Researcher: The serine of the Asp-Ser-Leu motif is the landmark of this site on bacterial acyl carrier protein, since it normally carries the phosphopantetheine arm. The binder is an antibody Fv, numbered sequentially along each chain.

The target sequence is: MNREEIFAKLKDLMVDKLGVDESEIKEDSNIIDDLGADSLDIVEFAMGIEDEFEIPKIPQEDIDKLTTVNAIIDYIQEKTK

The starting design is: VH: EVQLVESGGGLIQPGGSLRLSCAASGLPISKLVMSWVRQAPGKGLEWVSVITESGFTYYADSVKGRFTISRDNSKNTLYLQMNSLRAEDTAVYYCARLSKKRDSWGQGTLVTVSS VL: DIQMTQSPSSLSASVGDRVTITCQASQDISKRLNWYQQKPGKAPKLLIYDATNLHTGVPSRFSGSGSGTDFTFTISSLQPEDIATYYCQQSLILPRTFGQGTRLEIK

A model of the two together, with the target as the first chain:
């Protein structure tokens, strides 16, 4: 899956799970500070990523590093080669 | 509007078990993010557990391994199964809907753990 | 776990006074901080979510501010019905944790 396709799908998931407008989502957006995620948003979003991109359960140590949209795209790209 | 009514509290000896119930009305419980919050007599609030729409659950360390949150969608009811009860579990237990727009709490049910 | 420390533990004020309560988080929680009111014998009620937003139906005399680790809750003009204990709660990291509470009384 190419980066542009990953980003398009990820934006749809963010609108659904974080309740943000698509126009608020930038590649350097911070999930917490810019997009307003709380503890439960983060869990539901991570589960959504696992389901949408068919990747294994994301370990907590990896979730802690996935703070920006770019970092999430990079992670998905690595896991879906 | 969601109304929440807890039941199942009472007096129990240390090491015992109780199951608390929280009957919901107004919306399907399967569509709610539900939590248990407790308050020891004369003390502050302590968050206990949560179950989300997707069925994700989480527990405070103080109750992990002893308490289980669950729901029965056909009865529109949330449960808290409490095993291996200790004196420090004595509290009023509230069920609550976690929502920024529609915060809702039950009246609470008292659990007393004493010899 | 994130620890939340409220100040003061209790206070007395007169009707019409400006009341300020503070809450400090043990680490940065962005704006993921809620304020609850609990009147004697009642369940808690959400007043403010995400540090600054009033929950539906909450009077405008209530306000919140802050980000990061230091947060403030204010009642601009205290009313008799505001007698309660007030709790802050962080919502960034599970488990969600409450401050120890601030008991507010009328002189």
């Amino acid at each position: 899956m190419n980066r542009e396709e990953i980003f398009a799908k990820l934006k749809d998931l963010m609108v659904d799970k974080l309740g943000v407008d698509e126009s608020e989502i930038k590649e350097d957006s911070n999930i917490i500070d810019d997009l307003g995620a709380d503890s439960l948003d983060i869990v539901e979003f991570a589960m959504g990523i696992e389901d949408e991109f068919e990747i294994p359960k994301i370990p907590q140590e990896d979730i802690d590093k996935l703070t920006t949209v770019n970092a999430i795209i990079d992670y998905i790209q690595e896991k879906t080669k | 509007e969601v109304q929440l009514v807890e039941s199942g509290g009472g007096l129990i000896q240390p090491g015992g078990s109780l199951r608390l119930s929280c009957a919901a009305s107004g919306l399907p419980i399967s569509k709610l993010v539900m939590s248990w919050v407790r308050q020891a007599p004369g003390k502050g609030l302590e968050w206990v557990s949560v179950i989300t729409e997707s069925g994700f659950t989480y527990y405070a360390d103080s109750v992990k391994g002893r308490f289980t949150i669950s729901r029965d969608n056909s009865k529109n009811t949330l449960y808290l199964q409490m095993n291996s009860l200790r004196a420090e579990d004595t509290a009023v237990y509230y069920c609550a809907r976690l929502s920024k727009k529609r915060d809702s709490w039950g009246q609470g049910t008292l659990v007393t753990v004493s010899s | 776990d994130i620890q939340m420390t409220q100040s003061p533990s209790s206070l007395s004020a007169s009707v019409g006074d400006r009341v300020t309560i503070t809450c400090q988080a043990s680490q940065d929680i962005s704006k993921r901080l809620n304020w609850y009111q609990q009147k004697p014998g009642k369940a808690p009620k959400l007043l403010i979510y995400d540090a600054t937003n009033l929950h539906t139906g909450v009077p405008s005399r209530f306000s919140g501010s802050g980000s990061g680790t230091d947060f403030t809750f204010t009642i601009s003009s205290l009313q008799p019905e505001d007698i309660a204990t007030y709790y802050c709660q962080q919502s960034l990291i599970l488990p969600r944790t409450f401050g120890q509470g601030t008991r507010l009384e009328i002189k």

How do they meet?

Modeller: All the structures and binding effects here are computed, and none is measured. That serine, target Ser39, hydrogen-bonds to light-chain CDR3, while light-chain CDR1 reaches target Ile32, Asp33, Gly36 and Asp38. Heavy-chain CDR2 lies along the target helix bearing Leu40, Val43, Glu44 and Met47. Each design is compared with the reference, meaning the best one so far.

Researcher: What does heavy-chain V50M, in CDR2, do?

Modeller: It is computed to be strongly unfavorable. Heavy-chain Val50 rests against target Leu40, whereas the methionine design has no reliable binding arrangement from which to read contacts. A longer side chain may crowd the leucine, but that is a guess. Valine stays.

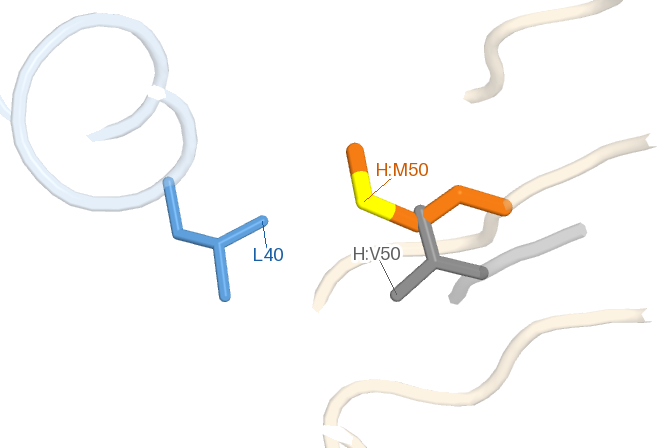
Heavy-chain V50M beside target Leu40, with the old side chain gray, the new one orange and the target blue. Throughout, dashed lines are the polar contacts of just the one model drawn; the description keeps to bonds found in a majority of the models.

Researcher: And light-chain R96W, in CDR3?

Modeller: This design is predicted to bind more weakly. Light-chain Arg96 forms a salt bridge with target Asp38, hydrogen-bonds to target Ser39 and touches target Leu40. Tryptophan keeps the latter two contacts and loses the bridge. Gains elsewhere, including a salt bridge from heavy-chain Lys100 to target Asp41, do not compensate. The bulky ring may fit poorly here.

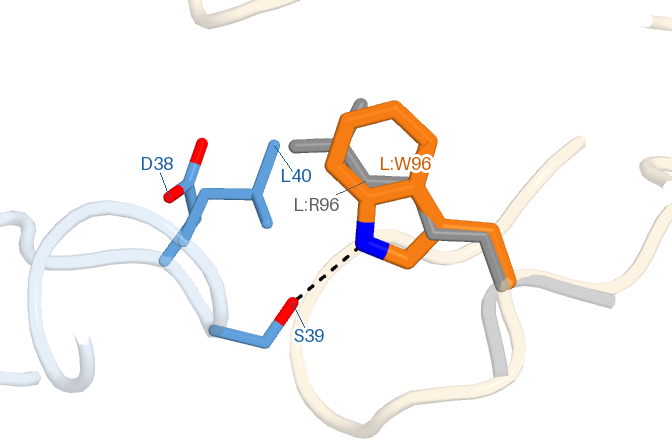
Light-chain R96W with target Asp38, Ser39 and Leu40.

Researcher: What about a smaller ring, light-chain R96H?

Modeller: It also underperforms in silico. Histidine keeps and loses the same contacts as tryptophan. Heavy-chain Lys100 gains bonds to target Gly36 and Asp41, while heavy-chain Phe56 loses touch with target Met47. Ring shape could matter here, so the missing charge need not be the cause.

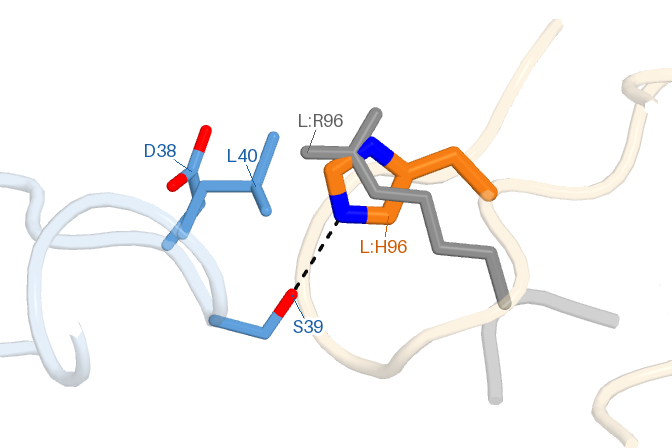
Light-chain R96H with target Asp38, Ser39 and Leu40.

Researcher: How does light-chain I93Y, in the same loop, fare?

Modeller: It is expected to be a stronger binder, and it becomes the reference. Isoleucine and tyrosine both only graze target Ser39, so the contacts do not explain the gain.

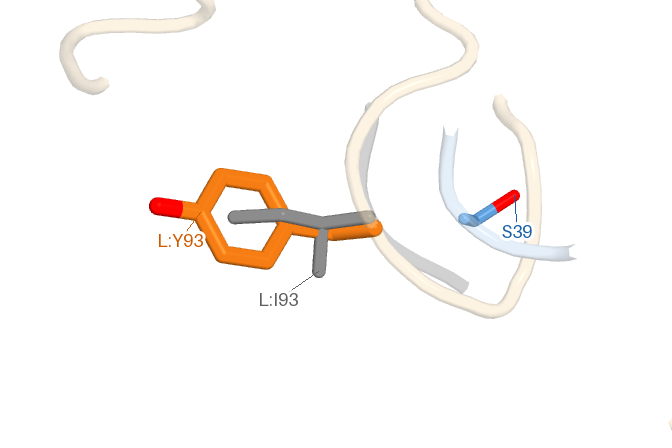
Light-chain I93Y near target Ser39.

Researcher: What happens with heavy-chain F56Y + light-chain R96Y?

Modeller: The pair is less likely to bind, by the model. In CDR2, heavy-chain Phe56 covers target Val43 and Met47, a hydrophobic patch, while the more polar tyrosine meets only the valine. Light-chain Tyr96 still touches target Leu40 but lacks arginine's bonds to target Asp38 and Ser39. Either substitution could be responsible, and neither is kept.

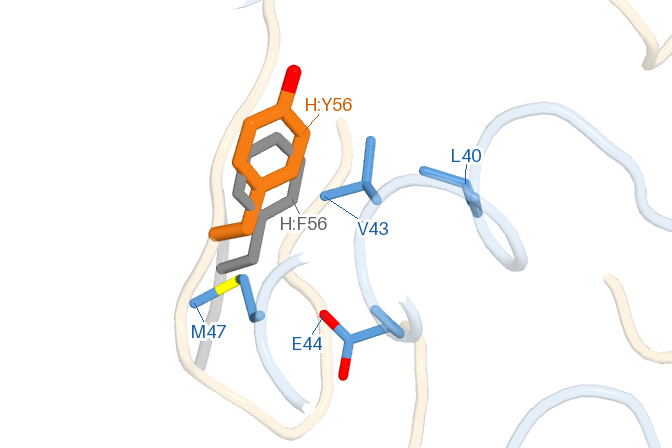
Heavy-chain F56Y with target Leu40, Val43, Glu44 and Met47.

Researcher: And heavy-chain F56L + light-chain Y93A?

Modeller: That design is predicted to bind much more weakly. Heavy-chain Leu56 retains target Met47 but gives up target Val43, which heavy-chain Tyr58 now touches. Light-chain Ala93 skims target Ser39 as the tyrosine does. Leucine may cover the hydrophobic patch less well, but with two aromatic rings removed together, the cost cannot be assigned.

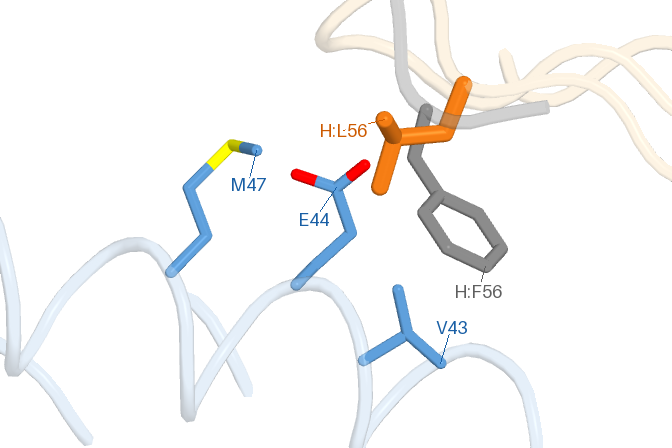
Heavy-chain F56L with target Val43, Glu44 and Met47.

Researcher: What comes of heavy-chain S54H, in CDR2?

Modeller: It is computed to be about neutral, so serine stays. Heavy-chain Ser54 hydrogen-bonds to target Glu44. Histidine bonds to that glutamate through both backbone and side chain, bonds to target Asp51 and leans on target Met47. Heavy-chain Glu53 gains a salt bridge with target Lys17 but also nears the like charge of target Glu44, and light-chain Arg96 loses its bond to target Ser39. The gains and losses plausibly cancel.

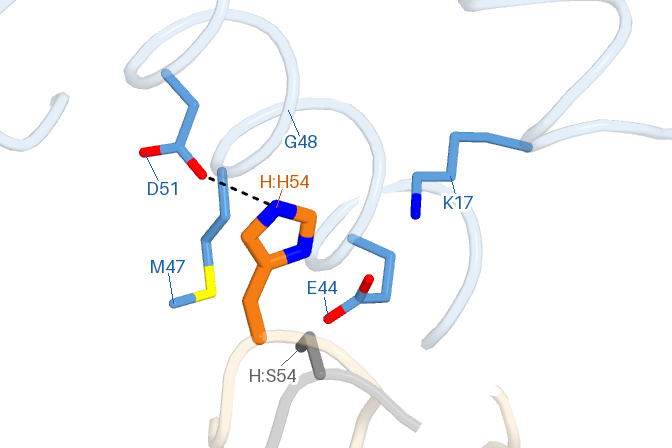
Heavy-chain S54H with target Lys17, Glu44, Met47 and Asp51.

Researcher: What about reversing a charge in CDR1, with light-chain R32D?

Modeller: A weaker binder is expected. Light-chain Arg32 hydrogen-bonds to the backbone of target Ile32 and lies against target Gly36 and Asp38. Aspartate keeps only the last contact, and the bond from light-chain Arg96 to target Ser39 also disappears. A short acidic side chain probably lacks the reach and suits this acidic loop poorly.

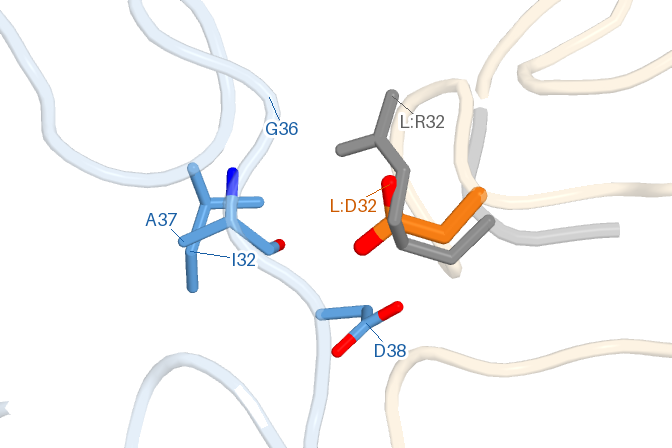
Light-chain R32D with target Ile32, Gly36, Ala37 and Asp38.

Researcher: And heavy-chain T52V, in CDR2?

Modeller: In silico, it underperforms the reference. Valine has nearly threonine's shape and still touches target Glu44, but has no hydroxyl to hydrogen-bond with it. Heavy-chain Glu53 also comes close to that same negative charge. This suggests that the hydroxyl is what makes threonine useful here.

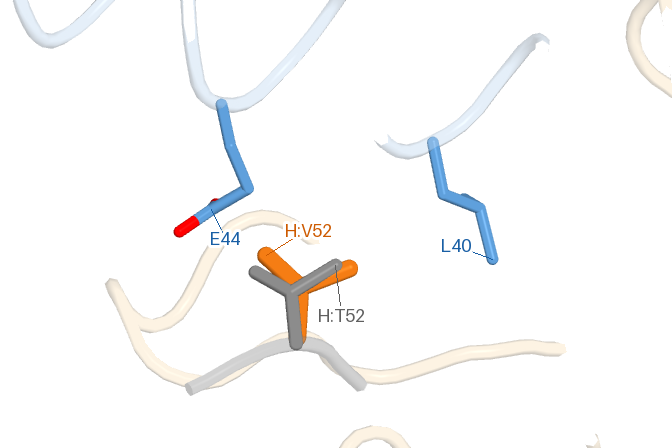
Heavy-chain T52V with target Leu40 and Glu44.

Researcher: How does heavy-chain K100R + light-chain T52S compare?

Modeller: The combination is computed to be unfavorable. In the reference, Lys100 of heavy-chain CDR3 only brushes target Gly36 and Asp38, whereas arginine forms a salt bridge with target Asp41. Position 52, in light-chain CDR2, makes no lasting contact with either side chain. The contacts leave the decline unexplained, and a new salt bridge evidently guarantees nothing.

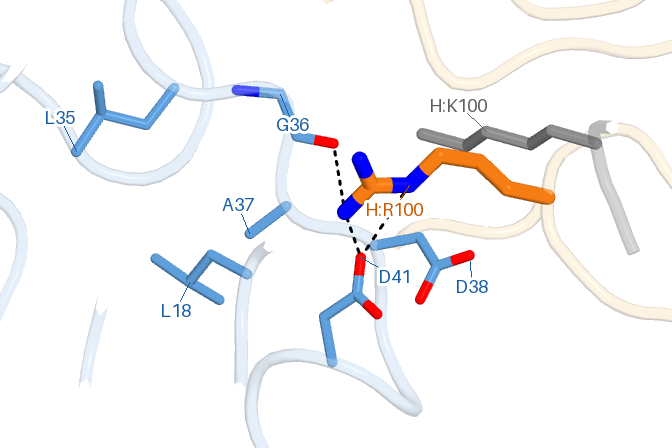
Heavy-chain K100R with target Leu18, Gly36, Asp38 and Asp41.

Researcher: What about heavy-chain S54T + light-chain R96Y?

Modeller: By the model, this design is far less likely to bind. Heavy-chain Thr54 keeps the hydrogen bond to target Glu44 and adds close contact with it and with target Met47. Light-chain Tyr96 again touches target Leu40 without bonding to target Asp38 or Ser39. Tyrosine is the natural suspect, though its effect is not isolated.

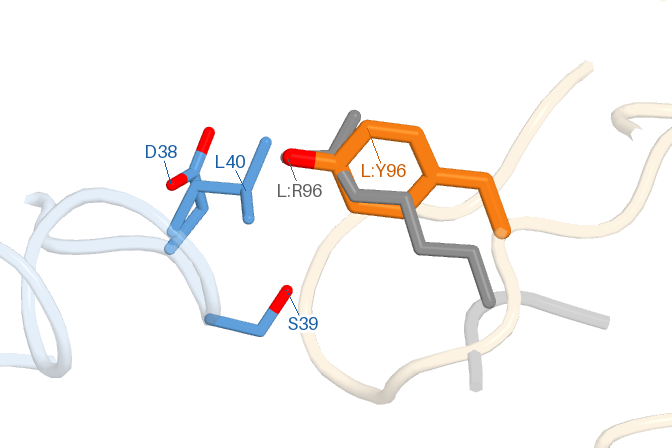
Light-chain R96Y with target Asp38, Ser39 and Leu40.

Researcher: And light-chain R96Q?

Modeller: It is predicted to bind more tightly, and it joins light-chain I93Y in the reference. Glutamine keeps the hydrogen bond to target Ser39 while losing the salt bridge to target Asp38 and the contact with target Leu40. The backbone of heavy-chain Ser54 gains a bond to target Glu44. The bridge therefore appears dispensable, and a flexible, polar side chain seems to suit this position better than a ring.

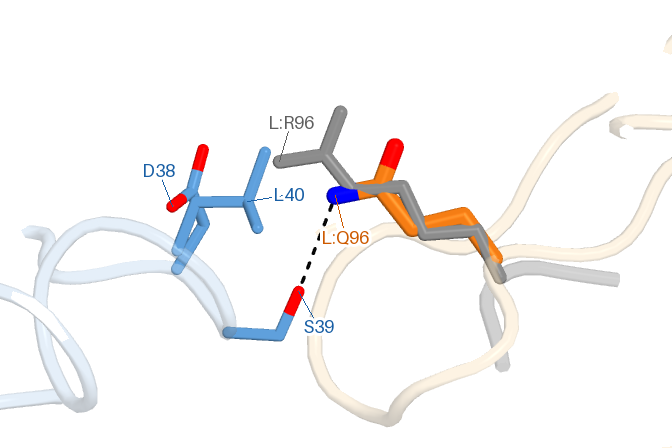
Light-chain R96Q with target Asp38, Ser39 and Leu40.

Researcher: What does heavy-chain S99D, in CDR3, do?

Modeller: Predicted binding is essentially unchanged, and serine is retained. Neither side chain engages the target consistently, which may be why an extra negative charge is tolerated despite the acidic site.

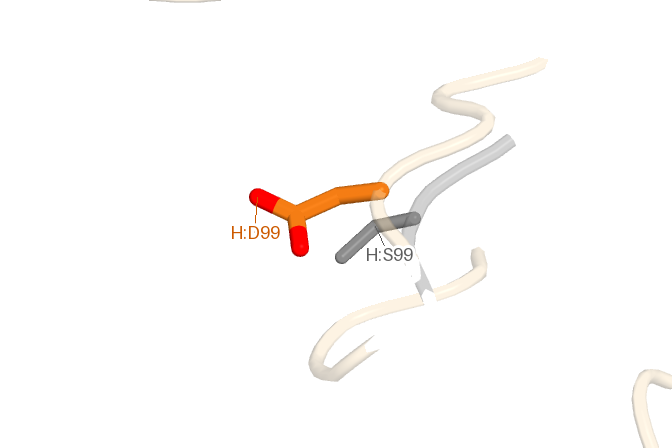
Heavy-chain S99D, with no target residue close enough to be drawn.

Researcher: What happens with light-chain Y93I + Q96Y?

Modeller: It is expected to be a far weaker binder. In the reference, light-chain Tyr93 grazes target Ser39 and light-chain Gln96 hydrogen-bonds to it. The new design cannot be placed on the target with confidence, so its contacts are unknown. Both earlier gains are replaced at once, and both replacements may contribute.

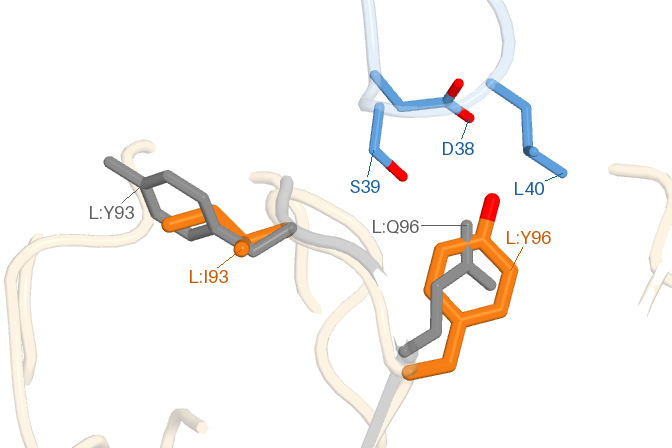
Light-chain Y93I + Q96Y with target Asp38, Ser39 and Leu40.

Researcher: And light-chain L92S, in CDR3?

Modeller: It underperforms by a wide margin in silico. Light-chain Leu92 nestles against target Ile32, while serine loses that contact and has only a glancing one with target Ser39. Heavy-chain Lys100 newly touches target Asp38 without making up the difference. The hydrophobic pairing of leucine and isoleucine is probably an important anchor.

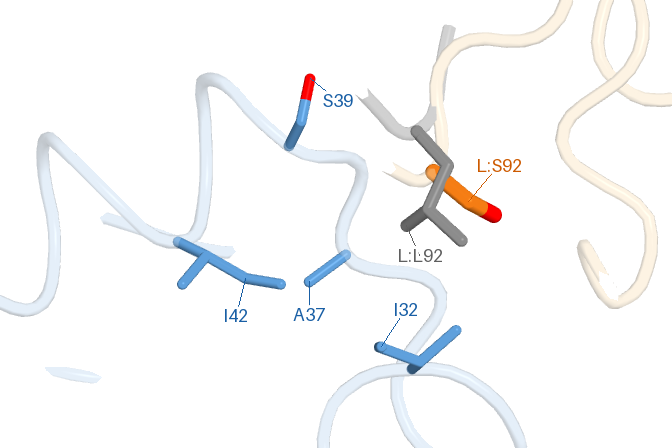
Light-chain L92S with target Ile32, Ala37, Ser39 and Ile42.

Researcher: How does light-chain T52S + S91K fare?

Modeller: The pair is computed to be favorable, and both substitutions enter the reference. Light-chain position 52 still has no persistent target contact. In CDR3, light-chain Lys91 keeps serine's hydrogen bonds to target Ser39, which use the binder's backbone. Meanwhile heavy-chain Lys100 gains a bond to the backbone of target Leu18 and a salt bridge with target Asp41, and heavy-chain Ser54 loses its backbone bond to target Glu44. This design alone cannot separate the two substitutions.

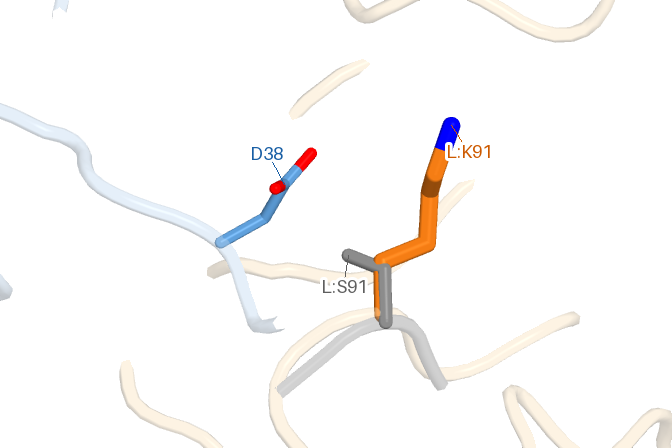
Light-chain S91K near target Asp38.

Researcher: What about light-chain K91S, leaving light-chain Ser52 in place?

Modeller: The reversion is predicted to bind more weakly, so lysine stays. The backbone bonds to target Ser39 persist, but heavy-chain Lys100 loses its links to target Leu18 and Asp41. This isolates a benefit from light-chain Lys91. It may act indirectly, by positioning heavy-chain CDR3 or by adding positive charge near an acidic surface.

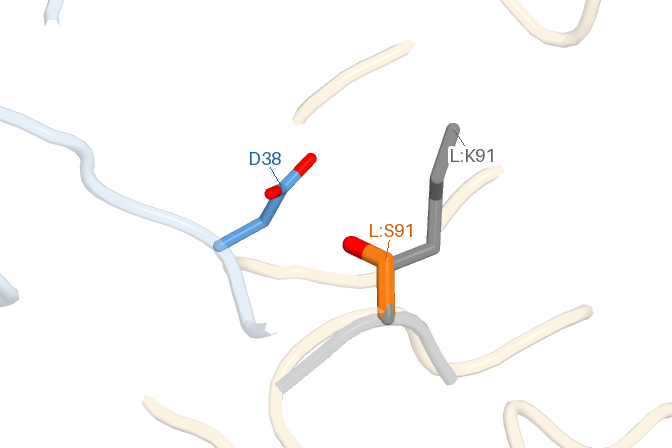
Light-chain K91S near target Asp38.

Researcher: Which design is best overall?

Modeller: The one carrying light-chain T52S + S91K + I93Y + R96Q, with the heavy chain unchanged. It is predicted to bind far more tightly than the starting design, and its interface is modelled with confidence.

Its sequence is: VH: EVQLVESGGGLIQPGGSLRLSCAASGLPISKLVMSWVRQAPGKGLEWVSVITESGFTYYADSVKGRFTISRDNSKNTLYLQMNSLRAEDTAVYYCARLSKKRDSWGQGTLVTVSS VL: DIQMTQSPSSLSASVGDRVTITCQASQDISKRLNWYQQKPGKAPKLLIYDASNLHTGVPSRFSGSGSGTDFTFTISSLQPEDIATYYCQQKLYLPQTFGQGTRLEIK

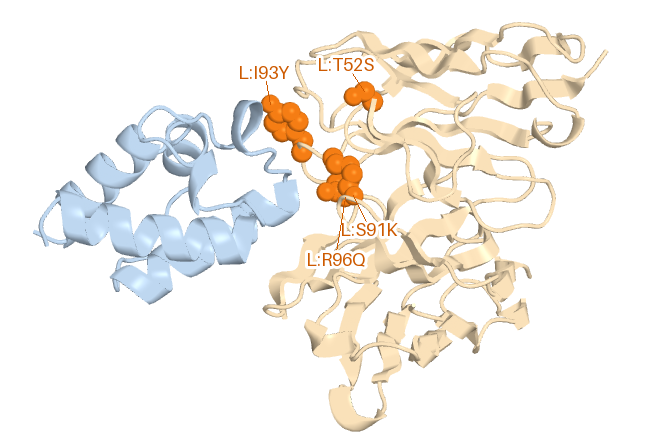
The whole final complex, with the target pale blue, the binder pale orange and the side chains that differ from the start as orange spheres.

Researcher: So what does this target want from a binder?

Modeller: The predictions favor hydrogen bonds around target Ser39, supplied by the backbone at light-chain 91 and a flexible, polar glutamine at light-chain 96. Hydrophobic contacts flank them: light-chain Leu92 against target Ile32, heavy-chain Val50 and light-chain Leu94 against target Leu40, and heavy-chain Phe56 against target Val43.

For the acidic surface, they favor hydroxyls and well-placed positive charges. Heavy-chain Thr52 and Ser54 bond to target Glu44, and light-chain Ser30 to target Asp33. Light-chain Arg32 lies by target Asp38, and heavy-chain Lys100 pairs with target Asp41. Lysine at light-chain 91 and tyrosine at light-chain 93 also help, without new direct contacts of their own.

They disfavor rings at light-chain 96, methionine at heavy-chain 50, a small polar residue at light-chain 92, an acid at light-chain 32 and loss of the hydroxyl at heavy-chain 52. Extra contacts, even salt bridges, do not by themselves mean tighter predicted binding.